# Mutating a nanobody against ribosome hibernation promoting factor

The target was ribosome hibernation promoting factor from an unclassified member of candidate division Zixibacteria.

Target sequence: MQTRITARHYQLNNGIKEFAEERISSLSKFFENIIDVHIILDQERHNQIAELAVKVYGTHLRSKAKSSDMRASIDQAVEKMEQQLKKYKTRLKQKDPEKITRSKTFQMGSLEQPGSF

Starting nanobody, numbered sequentially along the chain: QVQLVESGGGLVQAGGSLRLSCAASGRTSDIIRMGWFRQAQGKEREFVATIGILFGTTYYTNSVKGRFTISRDDATNTVYLQMNSLKPEDTAIYYCAAKTRPSGRDPNRPELYDYWGQGTQVTVSS

Folding the sequences together gives this model.
């Protein structure tokens, strides 16, 4: 997994950089095949903006959050990305030929064992 | 479980250099930050340097800035501490530490690190 951090109109300090590292590190818990992560930190008037761009095979995912506090914006952007990665992982399992076959078998009349991860 | 193994300590004259190594093994994918702490005889363990795994963000205690450099080799899960211009005051046991849990707090606090090496002695003679 390659990672980058970019600051636009925002003075990046080690505290914010370290906080972003910690929050982004949690993404690998949801999806092991992340290729690239780019976090962009920006400021616009009173808004502190965090944007994540995540590359996985087959697609790029993006999340963005604004607030008056950069740590909160990073936190929210990561949380949104985690939800997108969960949804993407579910869609991949449904399209996997082995998972599609097993999901059809379990899906025929029940969701009690959905083959979840 | 994470295991940390330090090497590279020893005796050196003031003004000299040493390079410490810390090799991480086990569940190294859980590591988010690695660092060096030191403990001189009769003193509490103190922060020396730390590095983040993803962005390489470094922190140093003031007394080592400009003399010590922390670095990491991603391929080997190894962290280095290059110690230049060594002083007798740098004499201590040097411990490698790994942080695996987010905290949102300054990374200079030893209680935030959940894995520790056995330590390696550095002695700087005058």
């Amino acid at each position: 997994m390659q990672t980058r951090i970019t600051a636009r109109h925002y003075q990046l300090n080690n505290g914010i950089k370290e906080f972003a590292e910690e929050r982004i590190s949690s993404l690998s818990k949801f999806f092991e095949n992340i290729i690239d992560v780019h976090i962009i930190l920006d400021q616009e008037r009173h808004n502190q903006i965090a944007e994540l761009a995540v590359k996985v095979y087959g697609t790029h995912l993006r999340s963005k959050a604004k607030s008056s506090d950069m740590r909160a914006s990073i936190d929210q952007a990561v949380e949104k990305m985690e939800q997108q990665l969960k949804k993407y992982k579910t869609r991949l399992k449904q399209k996997d030929p082995e998972k599609i076959t097993r999901s059809k078998t379990f899906q025929m009349g029940s969701l009690e064992q959905p083959g979840s991860f | 479980q994470v295991q940390l193994v330090e090497s590279g300590g020893g005796l050196v004259q003031a003004g000299g250099s040493l390079r410490l190594s810390c090799a991480a093994s086990g569940r190294t994918s859980d590591i988010i930050r690695m660092g060096w702490f030191r403990q001189a005889q009769g003193k509490e363990r103190e922060f020396v340097a730390t590095i983040g795994i993803l962005f390489g963000t470094t922190y140093y205690t003031n007394s080592v800035k400009g003399r010590f450099t922390i670095s990491r080799d991603d391929a080997t899960n190894t962290v280095y501490l290059q110690m230049n211009s060594l002083k007798p005051e740098d004499t201590a046991i040097y411990y490698c530490a790994a942080k695996t849990r987010p905290s949102g707090r300054d990374p200079n606090r030893p209680e935030l690190y959940d894995y520790w090496g056995q330590g390696t002695q550095v002695t700087v003679s005058s």

All structures and outcomes here were computed, and none has been tested experimentally.

Design 1. L54M and F55N changed neighbouring CDR2 residues. L54 had packed against target M1, E21, I24 and S25, and F55 against T3, I5, K17, A20, E21 and I24. Versus the starting parent, the pair was predicted to bind worse. No reliable pose emerged. A small polar asparagine probably covered this partly hydrophobic patch poorly, though the two mutations were not separated.

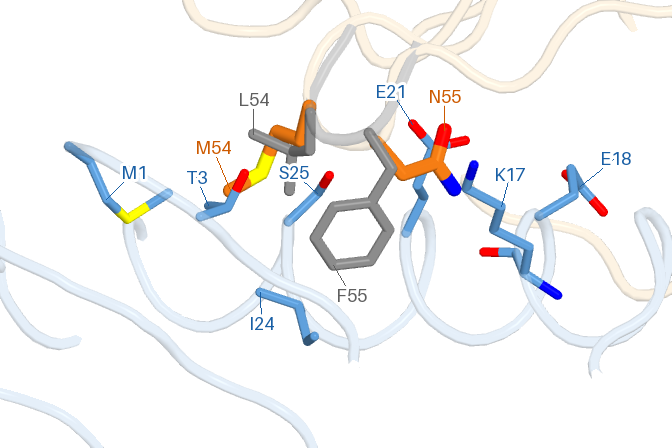
F55N and L54M laid onto the parent's pose near target T3, E21 and I24, with old side chains gray, new ones orange and target residues blue. These views use one predicted model apiece and draw its polar contacts as dashes; the text goes by what most predictions agree on, which may be fewer bonds.

Design 2. I53V and L54K in CDR2 came with K99R in CDR3. I53 had grazed target E21, L54 had lain against I24 and its neighbours, and K99 had formed a salt bridge with E22. The predicted outcome for engagement of the target was a loss. The complex was too uncertain to read, but burying a lysine's charge beside target I24 could have been costly.

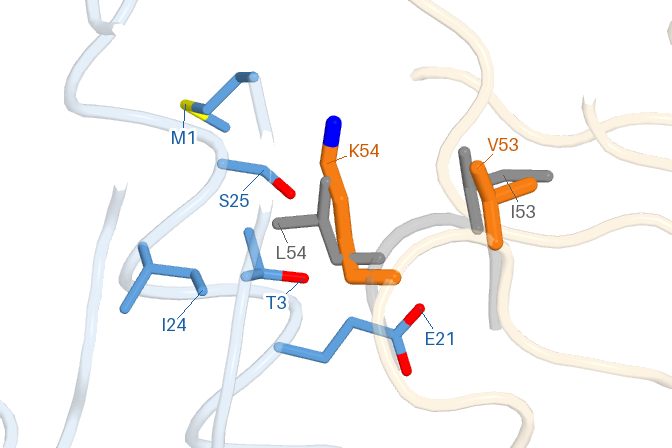
L54K and I53V near target M1, E21, I24 and S25.

Design 3. R33N in CDR1 replaced an arginine salt-bridged to target E21, and L54M replaced the leucine over M1, I24 and S25. Given these mutations, the binder was expected to bind better, and it became the parent. N33 only brushed target E18, while M54 packed against T3, E21, I24 and S25 and kept both backbone hydrogen bonds. In CDR3, S103 gained a hydrogen bond to target E22 and P107 settled against E18. A small resettling of the loops may have outweighed the lost salt bridge.

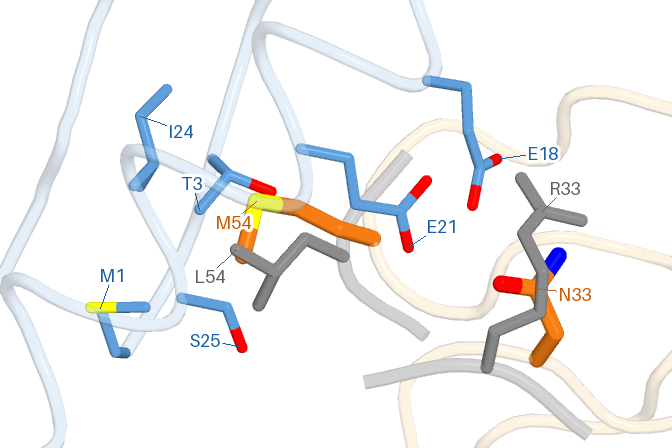
L54M and R33N with target T3, E18, E21, I24 and S25.

Design 4. G104N and P107H altered CDR3, where the G104 backbone had bonded to target E22 and P107 had rested on E18. Predicted affinity was severely compromised. The model could not place the binder with confidence. Glycine permits unusual backbone angles and proline restricts them, so replacing both may have reshaped the loop.

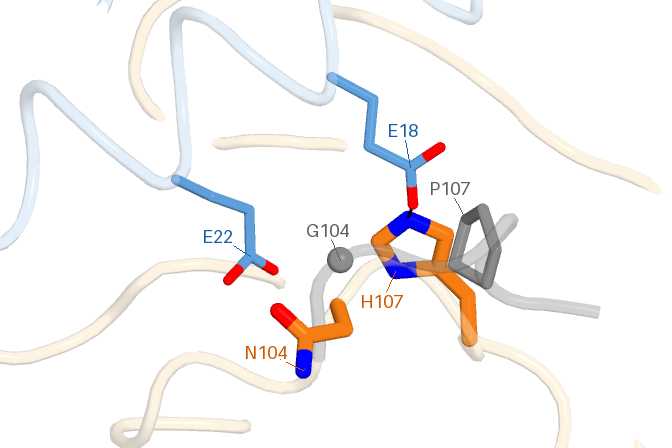
G104N and P107H beside target E18 and E22.

Design 5. N33R restored the arginine where asparagine had hardly touched target E18, and F55L shortened the side chain lying across T3, R4, I5, A20, E21 and I24. For the modelled complex, this was a strongly affinity-reducing change. With no dependable pose, there were no contacts to explain the loss or assign it to either mutation.

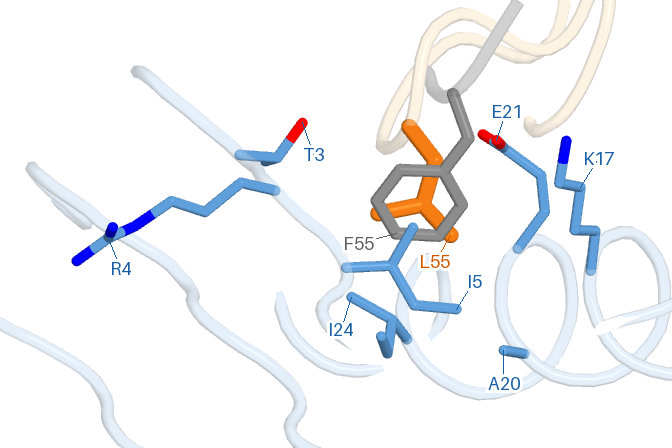
F55L among target T3, I5, A20, E21 and I24.

Design 6. Consider T57Y, Y59G and G104R. T57 had packed on target N14 and K17, Y59 had both packed on N14 and bonded to its backbone, and G104 had bonded to E22. The set was predicted to hurt binding badly, and it gave no trustworthy pose. Rearranging bulk in CDR2 while removing the CDR3 glycine may have disturbed both loops' hold on the target helix.

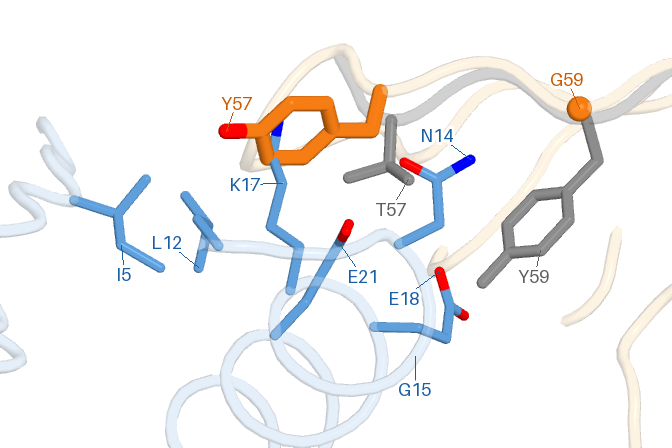
T57Y and Y59G laid onto the parent's pose near target N14, K17 and E18.

Design 7. I32L, I53L and K99Y touched all three CDRs. I32 had packed on target E21, the I53 backbone had bonded to it, and K99 had paired with E22. Versus the parent, this design was predicted to bind far worse. Its placement was unresolved. Tyrosine cannot supply lysine's positive charge to target E22, which was one plausible cost.

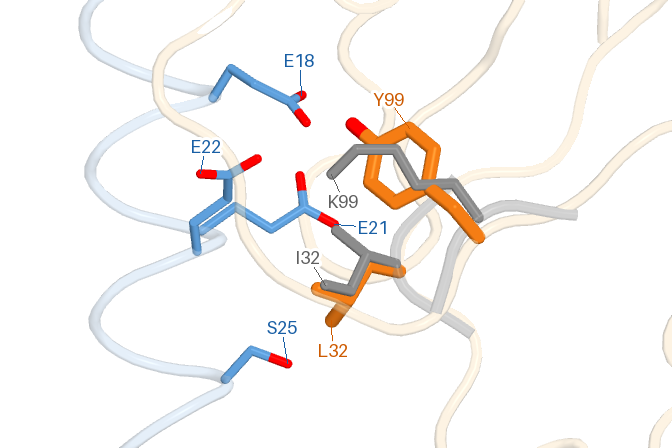
I32L and K99Y laid onto the parent's pose near target E21, E22 and S25.

Design 8. S103N and G104D changed two residues that had bonded to target E22, both through the backbone and S103 also through its hydroxyl. The computed outcome was a large loss, without a credible pose. Aspartate would bring a negative charge toward that glutamate, though simply giving position 104 a side chain might have been enough.

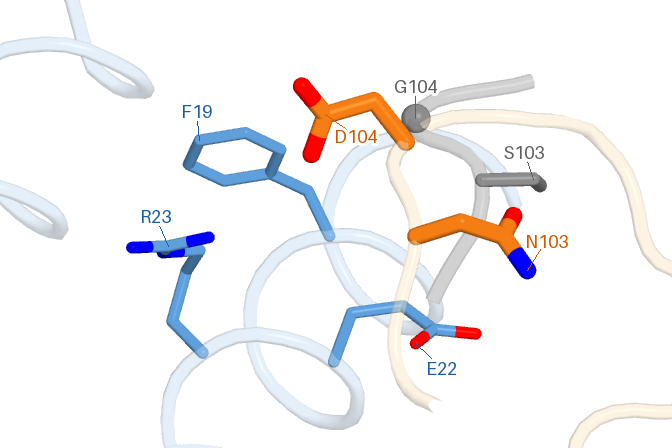
S103N and G104D near target F19, E22 and R23.

Design 9. N33G, F55I and T58I replaced, respectively, a marginal contact with target E18, the ring over I5 and I24, and a residue whose backbone bonded to N14. With these mutations, the binder was expected to bind much worse. No convincing complex formed. Isoleucine branches close to the backbone and may have fitted CDR2 poorly, but no single mutation could be blamed.

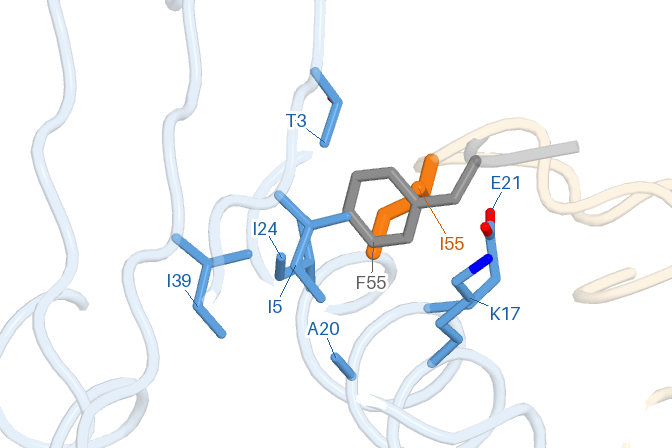
F55I among target T3, I5, A20 and I24.

Design 10. G52P, Y59R and G104D came together. G52 had skimmed target E21, Y59 had held N14, and G104 had bonded to E22. Predicted affinity was heavily compromised, and the pose was again uncertain. Proline may have distorted CDR2, and this was another poor result for a design lacking G104.

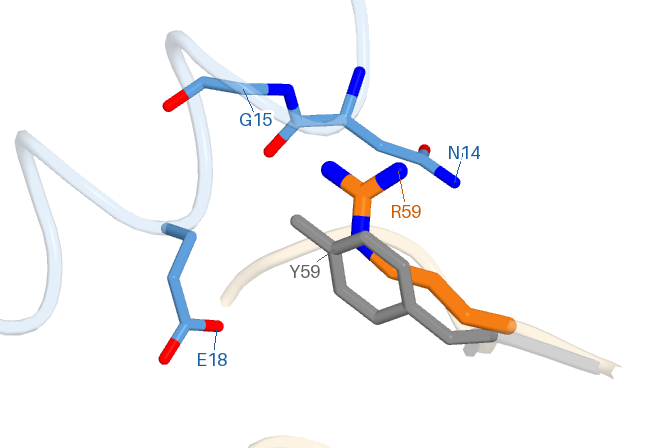
Y59R laid onto the parent's pose near target N14, G15 and E18.

Design 11. S29R in CDR1 and N108T in CDR3 changed residues without steady target contacts, while F55L replaced the ring spanning target T3, I5 and I24. In the modelled complex, the combination was affinity-enhancing, and it became the parent. R29 reached target E32, and T108 stayed clear. L55 kept most of the ring's contacts and added a backbone bond to target E21. Leucine could evidently serve here, so its effect in design 5 probably depended on the accompanying residues.

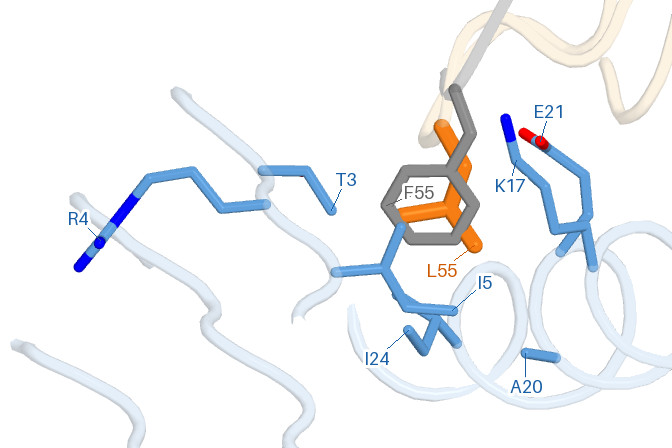
F55L with target T3, I5, A20, E21 and I24.

Design 12. Take N33R, I53T and P102I. In this parent, N33 had hydrogen-bonded to target E18, the I53 backbone had bonded to E21, and P102 had packed on E22. The trio was predicted to help binding and was carried forward. R33 regained the salt bridge to target E21, T53 barely met E21, and I102 extended over E22 and S26. Charge pairing and broader packing were plausible contributors. R33 and L55, unfavorable together in design 5, now coexisted in an improved design.

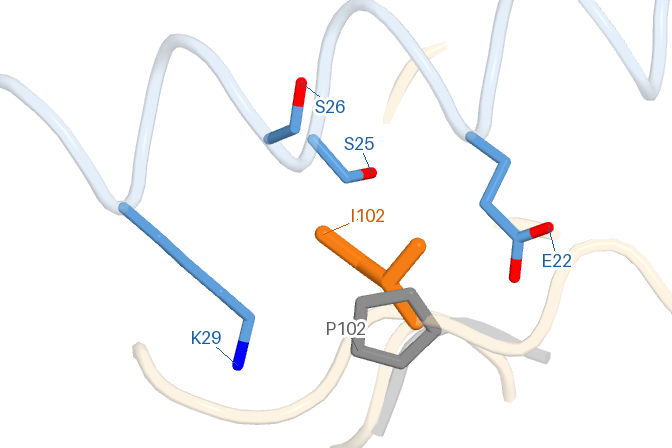
P102I near target E22, S25 and S26, with the old binder laid onto the new pose.

Design 13. I32V trimmed a side chain resting on target S25, and S103L replaced a serine whose backbone bonded to E22. Versus the parent, the pair was predicted to bind worse. V32 still packed on target S25, but L103 scarcely reached E22, and M54 lost its packing on T3. The missing bond to target E22 offered the simplest explanation.

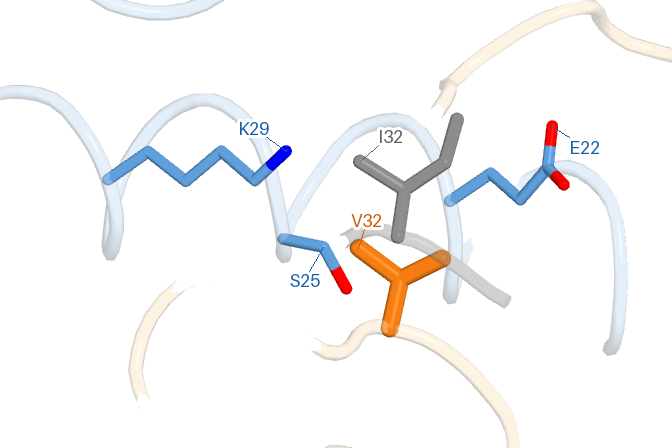
I32V beside target E22, S25 and K29.

Design 14. T57V and Y59D altered CDR2. T57 had packed on target N14, K17 and E18 and hydrogen-bonded to E21, while Y59 had bonded to the N14 backbone and packed on E18. The predicted outcome was an improvement, making this the parent. V57 packed on target K17, E18 and E21, keeping its backbone bond, and S103 regained its side-chain bond to E22. Valine may have suited the aliphatic stems of those long side chains. However, D59 and D106 both sat near the like-charged target E18, so the contacts did not fully explain the gain.

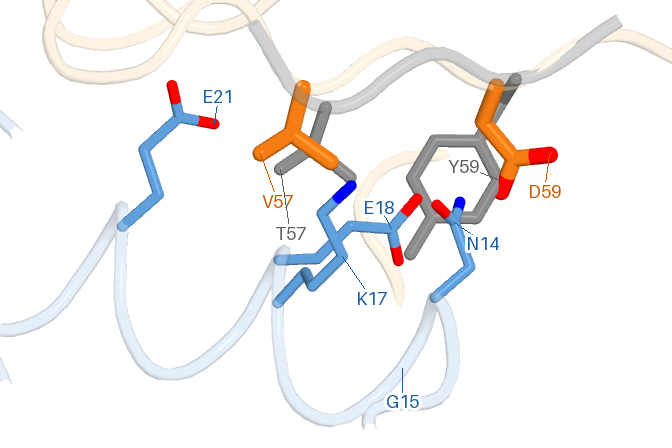
T57V and Y59D with target N14, K17, E18 and E21.

Design 15. L55F, V57T and D59Y restored three starting residues. L55 had covered target T3, R4, I5, E21 and I24, V57 had lain on K17, E18 and E21, and D59 on E18. With these reversions, the binder was expected to bind far worse. F55 reached further, to target A20 and I39, and the like-charge approaches vanished, but M54 lost I24 and S103 lost its side-chain bond to E22. This sequence differed from design 12 only by F55, suggesting that the larger ring now unsettled the surrounding contacts.

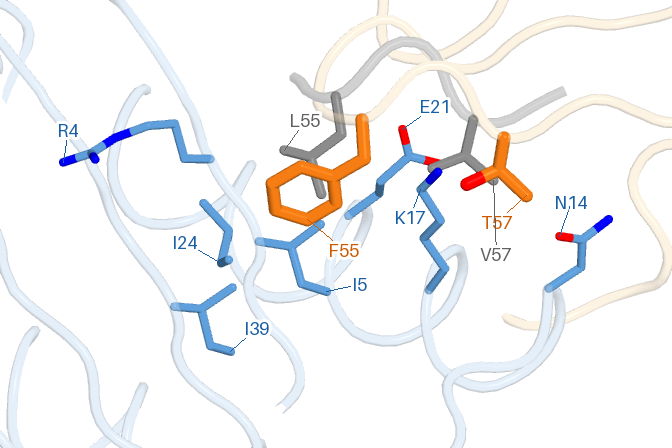
L55F and V57T near target I5, K17, E21, I24 and I39.

Design 16. M54L, G56E and T58A changed CDR2 again. M54 had packed on target M1, T3, I24 and S25, while the backbones of G56 and T58 had bonded to E21 and N14, respectively. Predicted affinity was badly compromised, and no pose could be trusted. Leucine had fitted in the starting design, so suspicion fell more on G56E, which would stiffen the loop and add an acid near target E21.

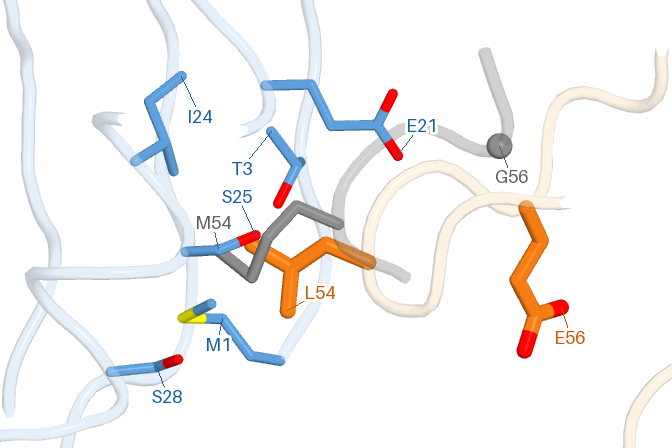
M54L and G56E near target M1, E21, I24 and S25.

Design 17. I102P, G104S and R105V altered CDR3. I102 had packed on target E22 and S26, G104 had bonded to E22, and R105 had grazed it. For the computed complex, this was a strongly affinity-reducing change. P102 touched only target E22, S104 lost the backbone bond and merely brushed F19 and R71, and V105 made no steady contact. The bonds from T100 to target K29 and from the S103 hydroxyl to E22 also disappeared, suggesting that the loop had shifted.

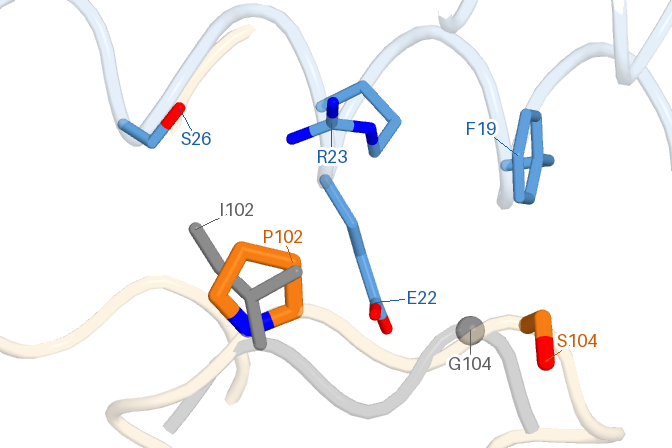
I102P and G104S near target F19, E22, R23 and S26.

Design 18. Now take R101K and P110L in CDR3. R101 had just reached target E22, and P110 had made no steady contact. They were predicted to leave binding about the same, and the parent was kept. K101 lightly touched target E22 and K29, and L110 stayed off the target. Both positions were probably too peripheral for these changes to matter.

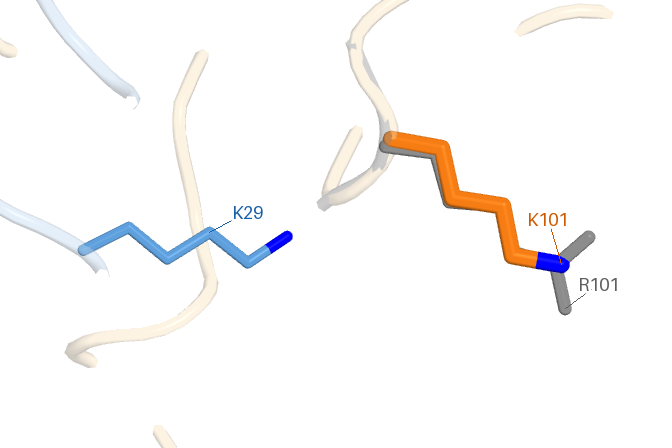
R101K beside target K29.

The best overall was design 14, carrying S29R, I53T, L54M, F55L, T57V, Y59D, P102I and N108T. It had a confidently modelled interface and was predicted to bind far better than the start.

Final sequence: QVQLVESGGGLVQAGGSLRLSCAASGRTRDIIRMGWFRQAQGKEREFVATIGTMLGVTDYTNSVKGRFTISRDDATNTVYLQMNSLKPEDTAIYYCAAKTRISGRDPTRPELYDYWGQGTQVTVSS

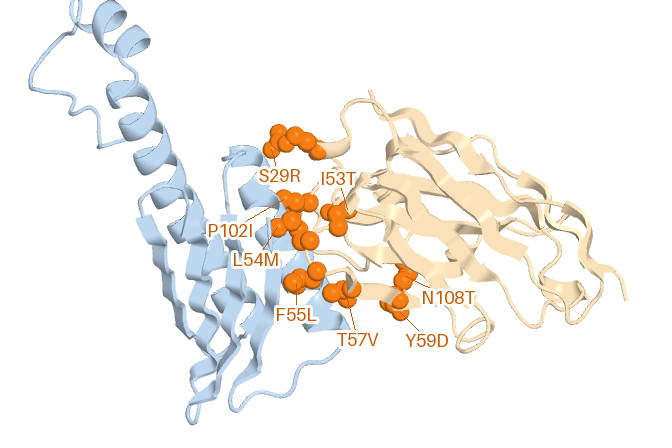
The final complex, with the target pale blue, the binder pale orange and side chains that differ from the start as orange spheres.

The predictions favored a binder organized around two glutamates on the target helix. Target E21 took a salt bridge from binder R33 and backbone hydrogen bonds from positions 54 to 57. Target E22 took a salt bridge from K99 and hydrogen bonds from S103 and G104. This argued for keeping lysine at 99, serine at 103 and glycine at 56 and 104, although the charge at 33 was dispensable in some backgrounds.

Around this polar core, the predictions favored moderate hydrophobic side chains: M54 and L55 between the target's T3–I5 strand and I24, V57 along K17 and E18, and I102 over E22 and S26. Since mutations came in groups, these preferences were inferences, and the choice of leucine over phenylalanine at 55 depended on context.

The clearest thing to avoid was replacing G104, as every design that did so fared far worse in prediction. Lysine at 54, asparagine at 55 and glutamate at 56 also appeared only in poorer designs. Aspartate at 59 was accommodated despite the nearby target E18, and neither extra contacts nor tidier charge pairing guaranteed better predicted binding.